Scientist: The target is a toxin from Alphaproteobacteria, with this sequence: MPPRKGYTLRPAARRDMENIWLYSFETWSLQKADDYLRQLQNAFSALANGTKMGRDLRAVRSGYFSSTCNSHCIFYRKTAAGIVIVRILHQRMDPTRHL

The starting binder is a nanobody, numbered sequentially along the chain: EVQLVESGGGLVQPGGSLRLSCAASGFTLSFAFSSWVRQAPGKGLEWIGRILMQGTVVYNPSLKSLVTISRDNSKNTLYLQMNSLRAEDTATYYCATRIYPFPGYEPKSYWGQGTTVTVSS

Co-folded model of the target and the binder:
């Protein structure tokens, strides 16, 4: 049986999650902020195990994929062990300036 | 196995200070959001504050002047410094953590067993 695929976050993606939590906490509430991060984590797991499909960004950046979660886009690469989350950017941000 | 073990509680006089520790094992604290929470006898849970992965701390506004949360990554230990303690601060103090970035990890909160602080004359 093949091992279960998982995900990791690059340091920039961990900072992105933290900033998203802080913004959500300051704007709404502790519970809303925690709920949003839970949704992101669920999306990461779904992308890693293949139940959610990302968009191939070969035309923009070779080896990169993207997937939308609420107001944010998840940018990731595939690995032998699953995926690595590179960035989590607000959908209004230009990814070429931040990847 | 994820474990959180609080220590440093005890009896202290009003006006005194205590530092509580929460030793973490089975995961790295800098990959988690970690909180201090307390429960006074017969009362509900009261959130004290949270330290984020990069070390930013947010506090319950009503407690901000009395407490400081810090983390020592080399010891994988979370701290709660409490000053100017009053009888109302008598409670069981818990650390709790939610771990986000690890493959195969289930997204749930982990709690320690708690350490009791009694503030009395």
């Amino acid at each position: 049986m093949p091992p279960r695929k998982g995900y990791t976050l690059r340091p920039a993606a961990r900072r992105d999650m933290e900033n998203i939590w802080l913004y959500s906490f300051e704007t709404w509430s502790l519970q809303k902020a925690d709920d949003y991060l839970r949704q992101l984590q669920n999306a990461f797991s779904a992308l890693a195990n293949g139940t959610k499909m990302g968009r191939d960004l070969r035309a923009v950046r070779s080896g990169y994929f993207s997937s939308t979660c609420n107001s944010h886009c998840i940018f990731y690469r595939k690995t032998a062990a699953g995926i690595v989350i590179v960035r989590i950017l607000h959908q209004r941000m230009d990814p070429t300036r931040h990847l | 196995e994820v474990q959180l073990v609080e220590s440093g509680g005890g009896l202290v006089q009003p006006g005194g200070s205590l530092r509580l520790s929460c030793a973490a094992s089975g995961f790295t604290l800098s990959f988690a959001f970690s909180s201090w929470v307390r429960q006074a006898p017969g009362k509900g849970l009261e959130w004290i504050g949270r330290i984020l992965m990069q070390g930013t701390v947010v506090y319950n506004p009503s407690l901000k002047s009395l407490v400081t949360i810090s983390r020592d990554n080399s010891k994988n230990t979370l701290y709660l410094q409490m000053n100017s303690l009053r009888a109302e601060d008598t409670a069981t103090y818990y650390c709790a953590t939610r771990i986000y970035p690890f493959p195969g990890y289930e997204p749930k909160s982990y709690w320690g067993q708690g350490t009791t602080v009694t503030v009395s004359s």

Colleague: All structures and binding outcomes here are predictions, with no measured affinities behind them.

Scientist: Relative to the starting template, is V58I/I99Y a tighter or a looser binder?

Colleague: Looser, by prediction. The binder's Val58, in CDR2, rests against target Trp21 and Phe25, while its Ile99, in CDR3, only grazes target Gln41. Both replacements add bulk, but the variant has no reliable pose, and neither mutation can be blamed alone.

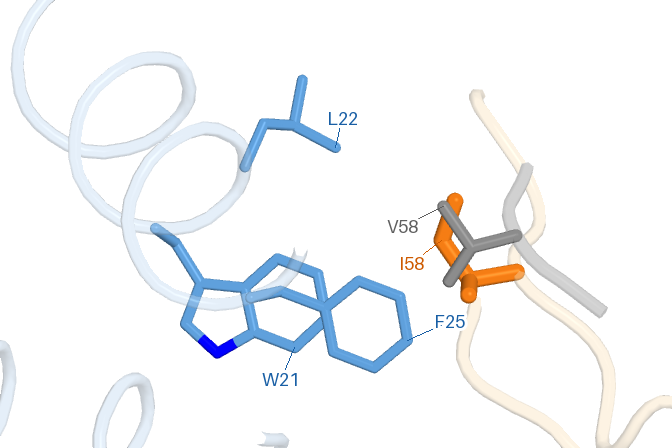
V58I beside target Trp21, Leu22 and Phe25, with the old side chain gray, the new one orange and target residues blue. The close-ups each come from a single predicted structure, whose polar contacts are dashed; the text follows the consensus of the predictions, so the two can differ.

Scientist: Does M53E make this a weaker binder?

Colleague: Yes, it is predicted to be far weaker. Met53 in CDR2 lies against target Arg14. Glutamate might seem a natural partner for arginine, yet no dependable complex emerges. It may give up useful nonpolar contact while bringing negative charge near target Glu18.

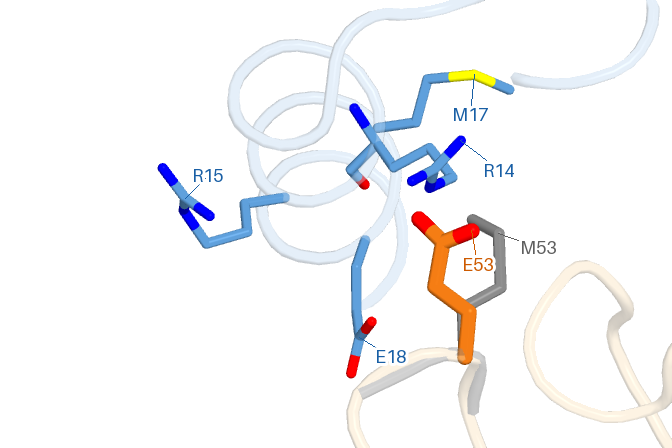
M53E laid onto the template's pose, with target Arg14, Arg15, Met17 and Glu18.

Scientist: How would you classify R50Y/V58W: enhancing, neutral or detrimental?

Colleague: Strongly detrimental to predicted affinity. The binder's Arg50 lies along target Trp21 and forms a salt bridge with Asp34. Tyrosine cannot supply that charge, and tryptophan may be too big for Val58's place. The variant cannot be placed with confidence, so both explanations are inferences.

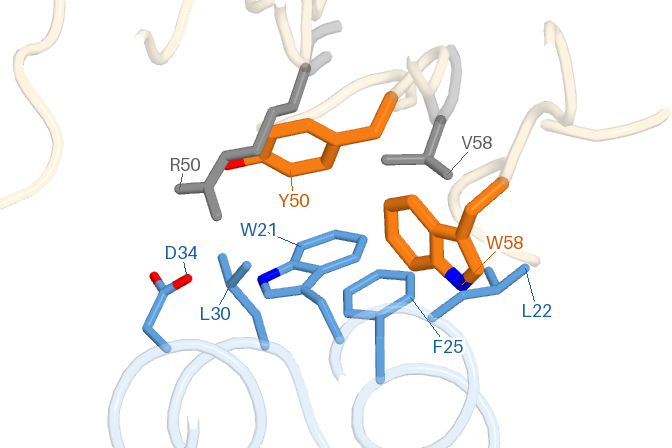
R50Y/V58W with target Trp21, Leu22, Phe25, Leu30 and Asp34.

Scientist: Is G55P likely to harm binding?

Colleague: Yes, severe harm is predicted. The binder's Gly55 has no steady contact with the target, and the variant has no reliable pose, so contacts don't explain this. Glycine allows backbone angles that proline forbids, which CDR2 may need to position its neighboring residues.

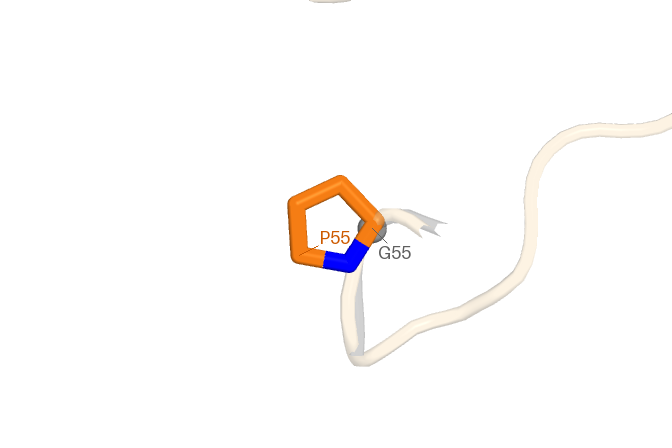
G55P, with no target residue near enough to be drawn.

Scientist: Which word fits binding by L52M, stronger or weaker?

Colleague: Weaker, as modelled. The binder's Leu52 sits among Glu18, Trp21 and Leu22 on a target helix. Methionine is also hydrophobic, but unbranched and more flexible, so it may fill that space less snugly. Its own contacts are uncertain.

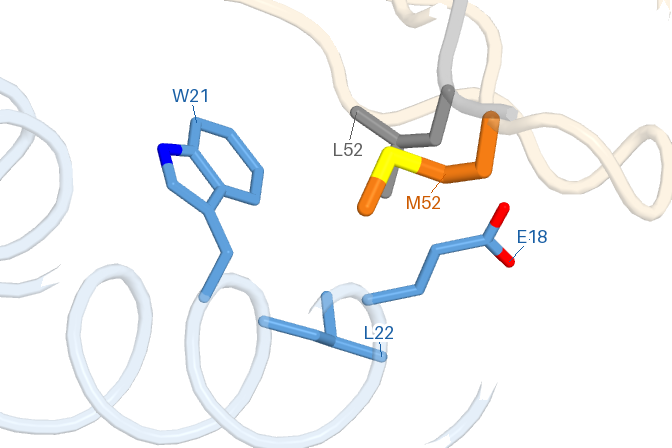
L52M with target Glu18, Trp21 and Leu22.

Scientist: Is M53F tighter or looser than the template?

Colleague: It is predicted to be tighter, and becomes the template. Where methionine touches target Arg14, phenylalanine also reaches Met17 and Glu18, and its backbone hydrogen-bonds to Glu18. The flat ring probably covers the nonpolar parts of these side chains better. In CDR3, Ile99 gains a backbone hydrogen bond to target Gln41, and Phe102 bonds backbone to backbone with target Tyr7.

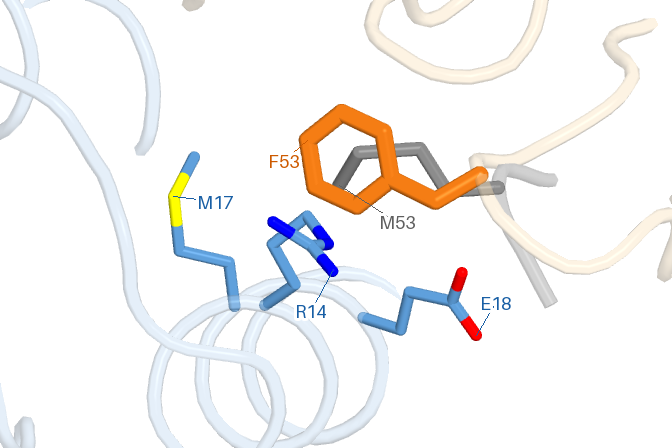
M53F with target Arg14, Met17 and Glu18.

Scientist: Can you tell me whether F53L weakens that template?

Colleague: Yes, greatly, according to the prediction. The ring spanning target Arg14, Met17 and Glu18 is gone, and leucine yields no convincing bound arrangement. Hydrophobicity alone seems insufficient here; leucine may lack the reach of either phenylalanine or methionine.

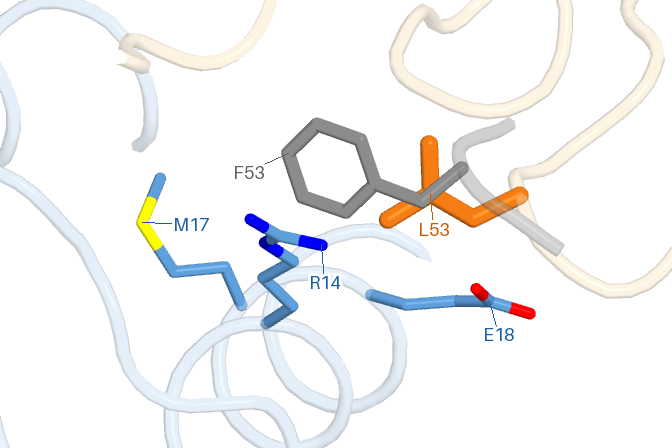
F53L with target Arg14, Met17 and Glu18.

Scientist: Is F53Y/F102Y enhancing, neutral or detrimental?

Colleague: Detrimental to computed affinity. The binder's Tyr53 keeps target Arg14 and Glu18 but loses Met17. Its Tyr102 only brushes target Tyr7, whereas Phe102 lies against Gly6 and Tyr7 and makes the backbone bond. A hydrogen bond from binder Arg98 to target Gln41 also goes. The added hydroxyls may shift the rings, though their effects cannot be separated.

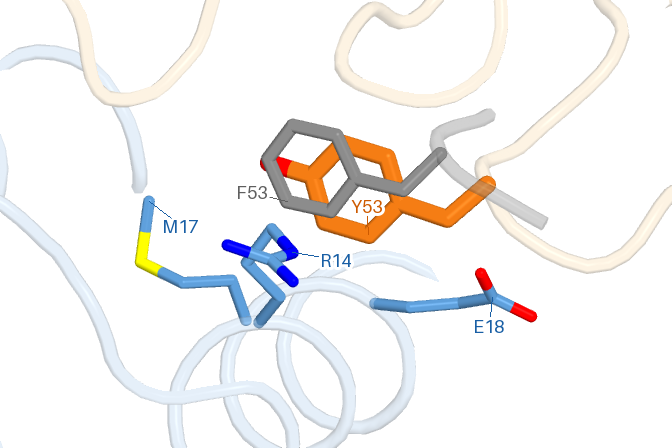
F53Y with target Arg14, Met17 and Glu18.

Scientist: Would L52W/F102G be harmful to binding?

Colleague: Yes, it is expected to be very harmful. No trustworthy pose results. Tryptophan may overcrowd Leu52's place among target Glu18, Trp21 and Leu22, while glycine removes the ring beside target Gly6 and Tyr7. This pair alone cannot show which matters.

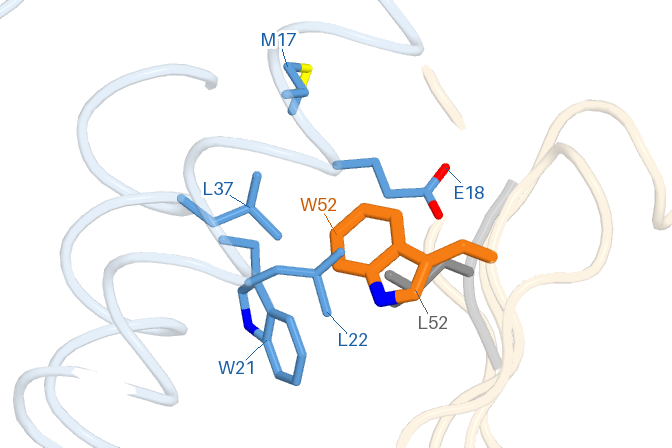
L52W with target Met17, Glu18, Trp21, Leu22 and Leu37.

Scientist: Stronger or weaker for P101E?

Colleague: Stronger in the prediction, so it joins M53F in the template. Pro101 in CDR3 only skims target Tyr7. Glutamate contacts target Thr8, hydrogen-bonds to the backbone of Leu9 and forms a salt bridge with Arg14. Its carboxylate thus engages both a strand and a helix, which plausibly explains the gain. Binder Arg98 also comes against target Arg38.

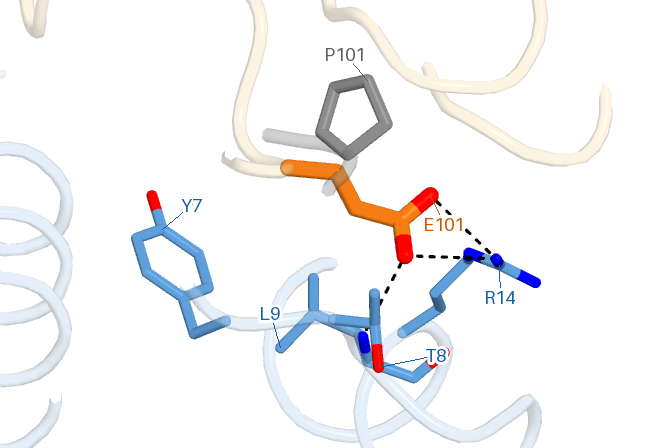
P101E with target Tyr7, Thr8, Leu9 and Arg14.

Scientist: Against this template, does V58L/P107L bind more tightly or more loosely?

Colleague: Far more loosely, as computed. In the template, Val58 meets target Trp21 and Phe25, and the binder's Pro107 meets target Gln41. Leucine might crowd the first site or relax CDR3 at the second, but the variant's placement is too uncertain to tell.

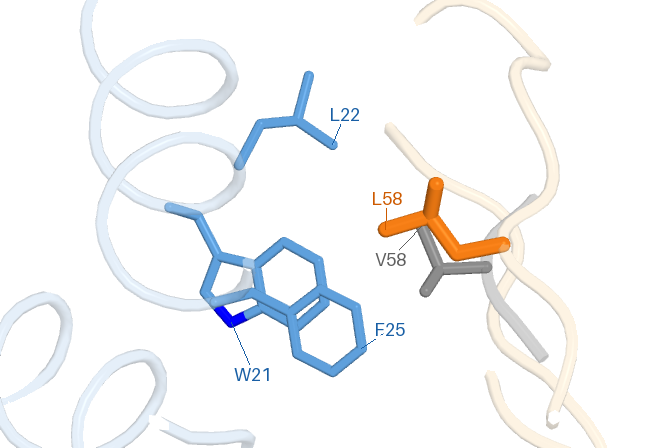
V58L with target Trp21, Leu22 and Phe25.

Scientist: Does L52N/P107L give a weaker binder?

Colleague: Yes, a much weaker one is predicted, with no settled pose. Asparagine puts a polar amide where leucine meets target Trp21 and Leu22, probably a poor match. However, this variant shares P107L with the previous one, so losing the proline beside target Gln41 could contribute to both results.

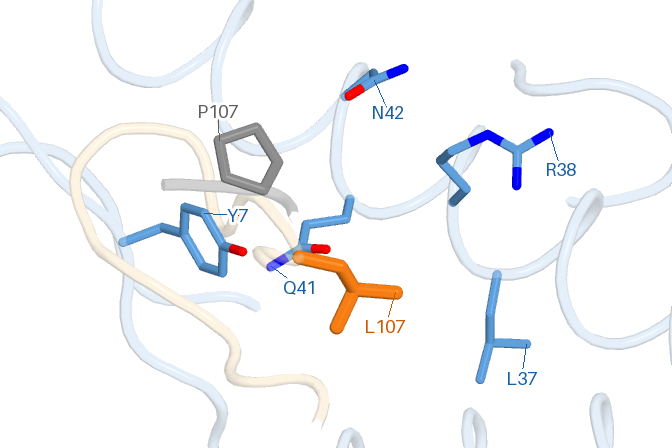
P107L laid onto the template's pose, with target Tyr7, Leu37, Arg38, Gln41 and Asn42.

Scientist: Would you class F102W as enhancing, neutral or detrimental?

Colleague: Neutral for predicted affinity, so the template keeps Phe102. Either ring lies along the target from Arg4 to Tyr7, with the same backbone hydrogen bond to Tyr7. The larger ring appears to find nothing extra to hold.

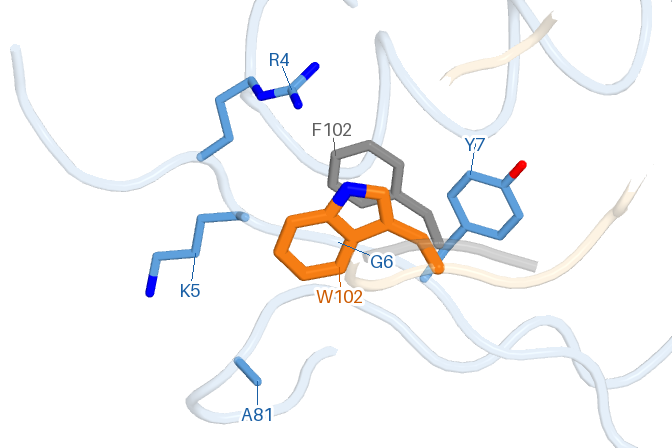
F102W with target Arg4, Lys5, Gly6, Tyr7 and Ala81.

Scientist: Is T56H likely to hurt binding?

Colleague: No, it is predicted to be neutral, and is not carried forward. The binder's Thr56 hydrogen-bonds to target Glu18, whereas histidine leans on Leu22. Binder Gln54 picks up a hydrogen bond to Glu18, and binder Arg98 loses its contact with target Arg38. These exchanges may roughly cancel.

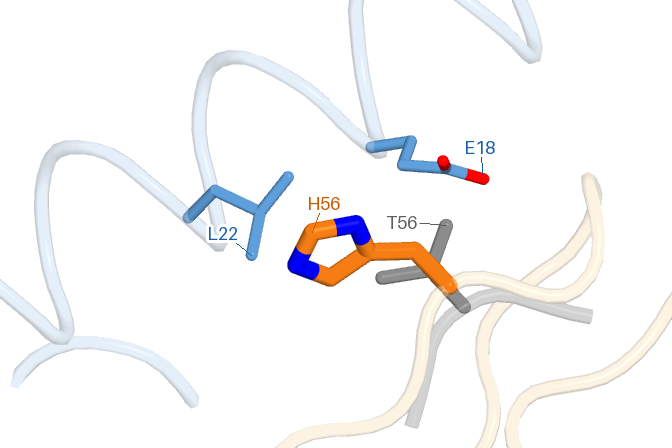
T56H with target Glu18 and Leu22.

Scientist: Pick the word for Y100G: stronger or weaker?

Colleague: Neither; modelled binding is about equal, and the template keeps Tyr100. That tyrosine contacts target Met17, Leu37 and Gln41, and its backbone hydrogen-bonds to Tyr7. Glycine only grazes target Tyr7, Leu9 and Gln41, and binder Phe102 loses touch with target Arg4. The contacts don't explain why so much can go at no apparent cost.

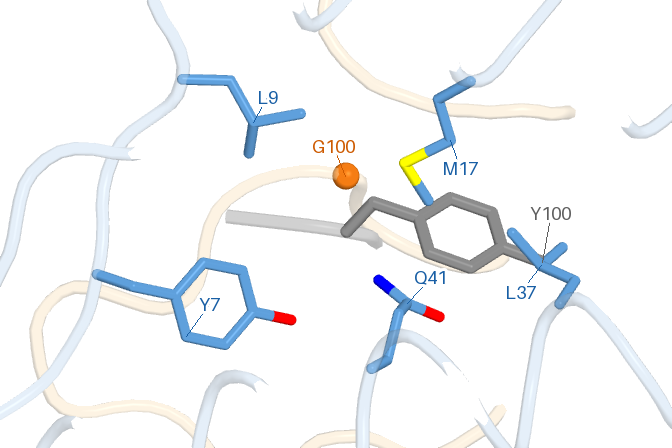
Y100G with target Tyr7, Leu9, Met17, Leu37 and Gln41.

Scientist: Is F31D/Q54S a tighter or a looser binder than the template?

Colleague: Tighter, by prediction, and both mutations are kept. In CDR1, Phe31 rests on target Arg14, whereas Asp31 forms a salt bridge with it. In CDR2, Ser54 gives up glutamine's packing against target Arg15 and Glu18, but keeps the backbone hydrogen bond to Glu18 and adds one from its hydroxyl.

Elsewhere, the backbone of binder Ser30 bonds to Arg14, and binder Phe33 reaches Glu18. The binder's Thr56 loses its bond to Glu18, and its Phe102 draws back from target Arg4 and Tyr7. Better polar pairing along the helix may explain the gain, but neither mutation is tested alone.

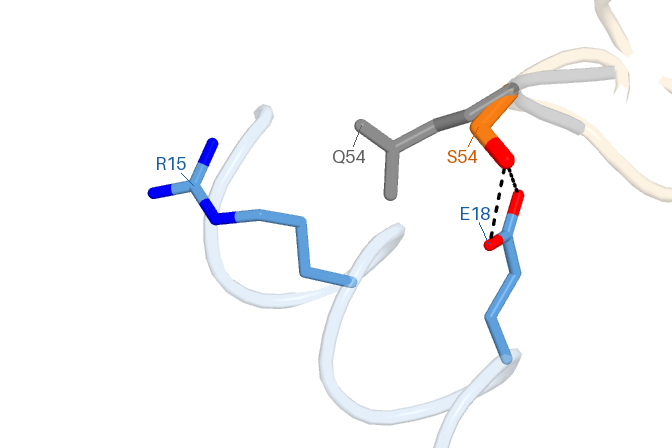
Q54S with target Arg15 and Glu18.

Scientist: I wonder whether F102G/Y105G makes the binder weaker.

Colleague: Not weaker; it is predicted to be stronger, and becomes the template. By now the binder's Phe102 and Tyr105 only brush target Tyr7 and Arg4, respectively. Gly102 has no steady contact, and Gly105 just skims target Gln41.

The gains lie elsewhere: binder Arg98 trades a hydrogen bond to target Gln41 for packing and a salt bridge with Asp34, and binder Pro107 meets target Arg38. Removing the underused rings may let CDR3 settle differently, with the credit belonging to the pair.

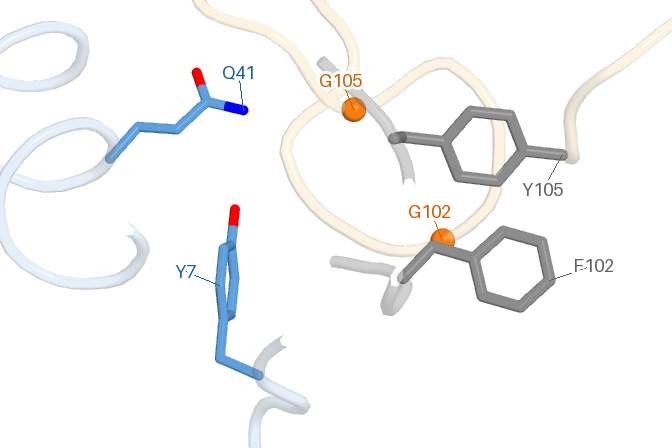
F102G/Y105G with target Tyr7 and Gln41.

Scientist: What is the effect of F33D/S54Y: enhancing, neutral or detrimental?

Colleague: Highly detrimental to predicted binding. The binder's Phe33 contacts target Glu18, Trp21 and Leu37, and its Ser54 hydrogen-bonds to Glu18. The variant has no credible pose. Aspartate would put charge on a largely nonpolar patch beside a glutamate, and tyrosine may be too long to bond as serine does. Either could be responsible.

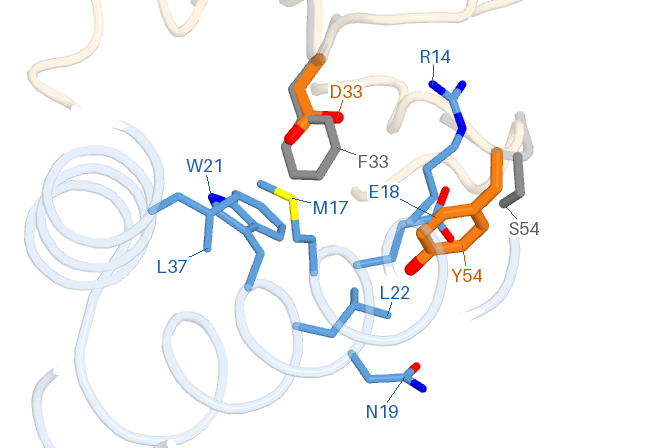
F33D/S54Y laid onto the template's pose, with target residues including Glu18, Trp21 and Leu37.

Scientist: Is F53D likely to be harmful?

Colleague: Yes, a large loss of binding is predicted. The binder's Phe53 covers target Arg14, Met17 and Glu18, whereas aspartate holds no steady contact and the binder adopts a different pose. As with glutamate here, lost nonpolar surface and repulsion from Glu18 are plausible causes.

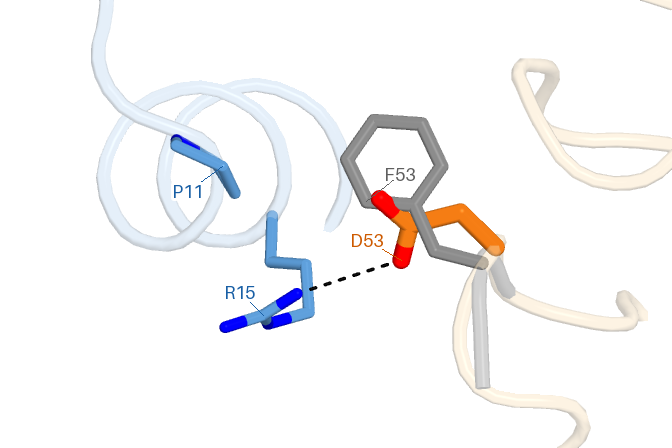
F53D, with the old binder laid onto the new pose and target Pro11 and Arg15 drawn.

Scientist: Which design is best overall?

Colleague: The template carrying F31D/M53F/Q54S/P101E/F102G/Y105G, which has a confidently modelled interface and is predicted to bind far better than the start. Its sequence is: EVQLVESGGGLVQPGGSLRLSCAASGFTLSDAFSSWVRQAPGKGLEWIGRILFSGTVVYNPSLKSLVTISRDNSKNTLYLQMNSLRAEDTATYYCATRIYEGPGGEPKSYWGQGTTVTVSS

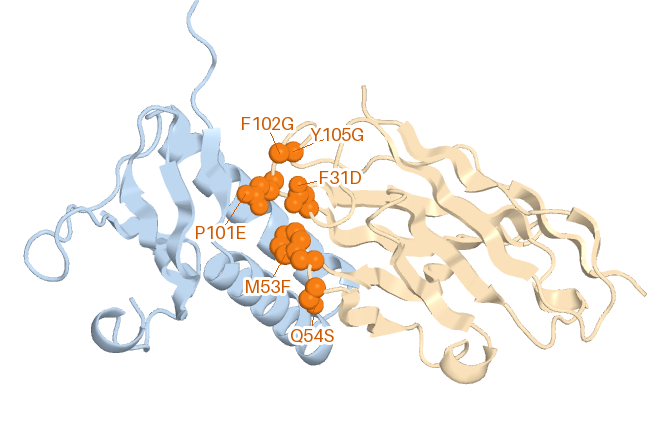
The whole final complex, with the target pale blue, the binder pale orange and side chains that differ from the start as orange spheres.

Scientist: What does this target want from a binder?

Colleague: The predictions favor closely fitted nonpolar groups against the target's helices. Binder Phe33, Trp47, Leu52 and Val58 together cover target Trp21, Leu22, Phe25, Leu30 and Leu37. At binder position 53, phenylalanine fares best among the residues tried, spanning target Arg14, Met17 and Glu18.

Around that core, they favor matched polar partners: acidic residues at binder positions 31 and 101 for target Arg14, a small hydrogen-bond donor at 54 for target Glu18, and arginines at 50 and 98 for target Asp34. Glycines at binder positions 102 and 105 are favored as a pair. Of the retained mutations, only M53F and P101E show their benefit in isolation.

The predictions disfavor an acid or leucine at binder position 53, methionine at 52 and proline at 55. Enlarging the binder's Val58 or replacing its Phe33, Arg50 or Pro107 also looks risky, though that evidence comes from paired mutations. Aromatic bulk at binder positions 100 and 102 appears to add little, so the predictions put the priority on preserving the fit of CDR2 and pairing the target's nearby charges.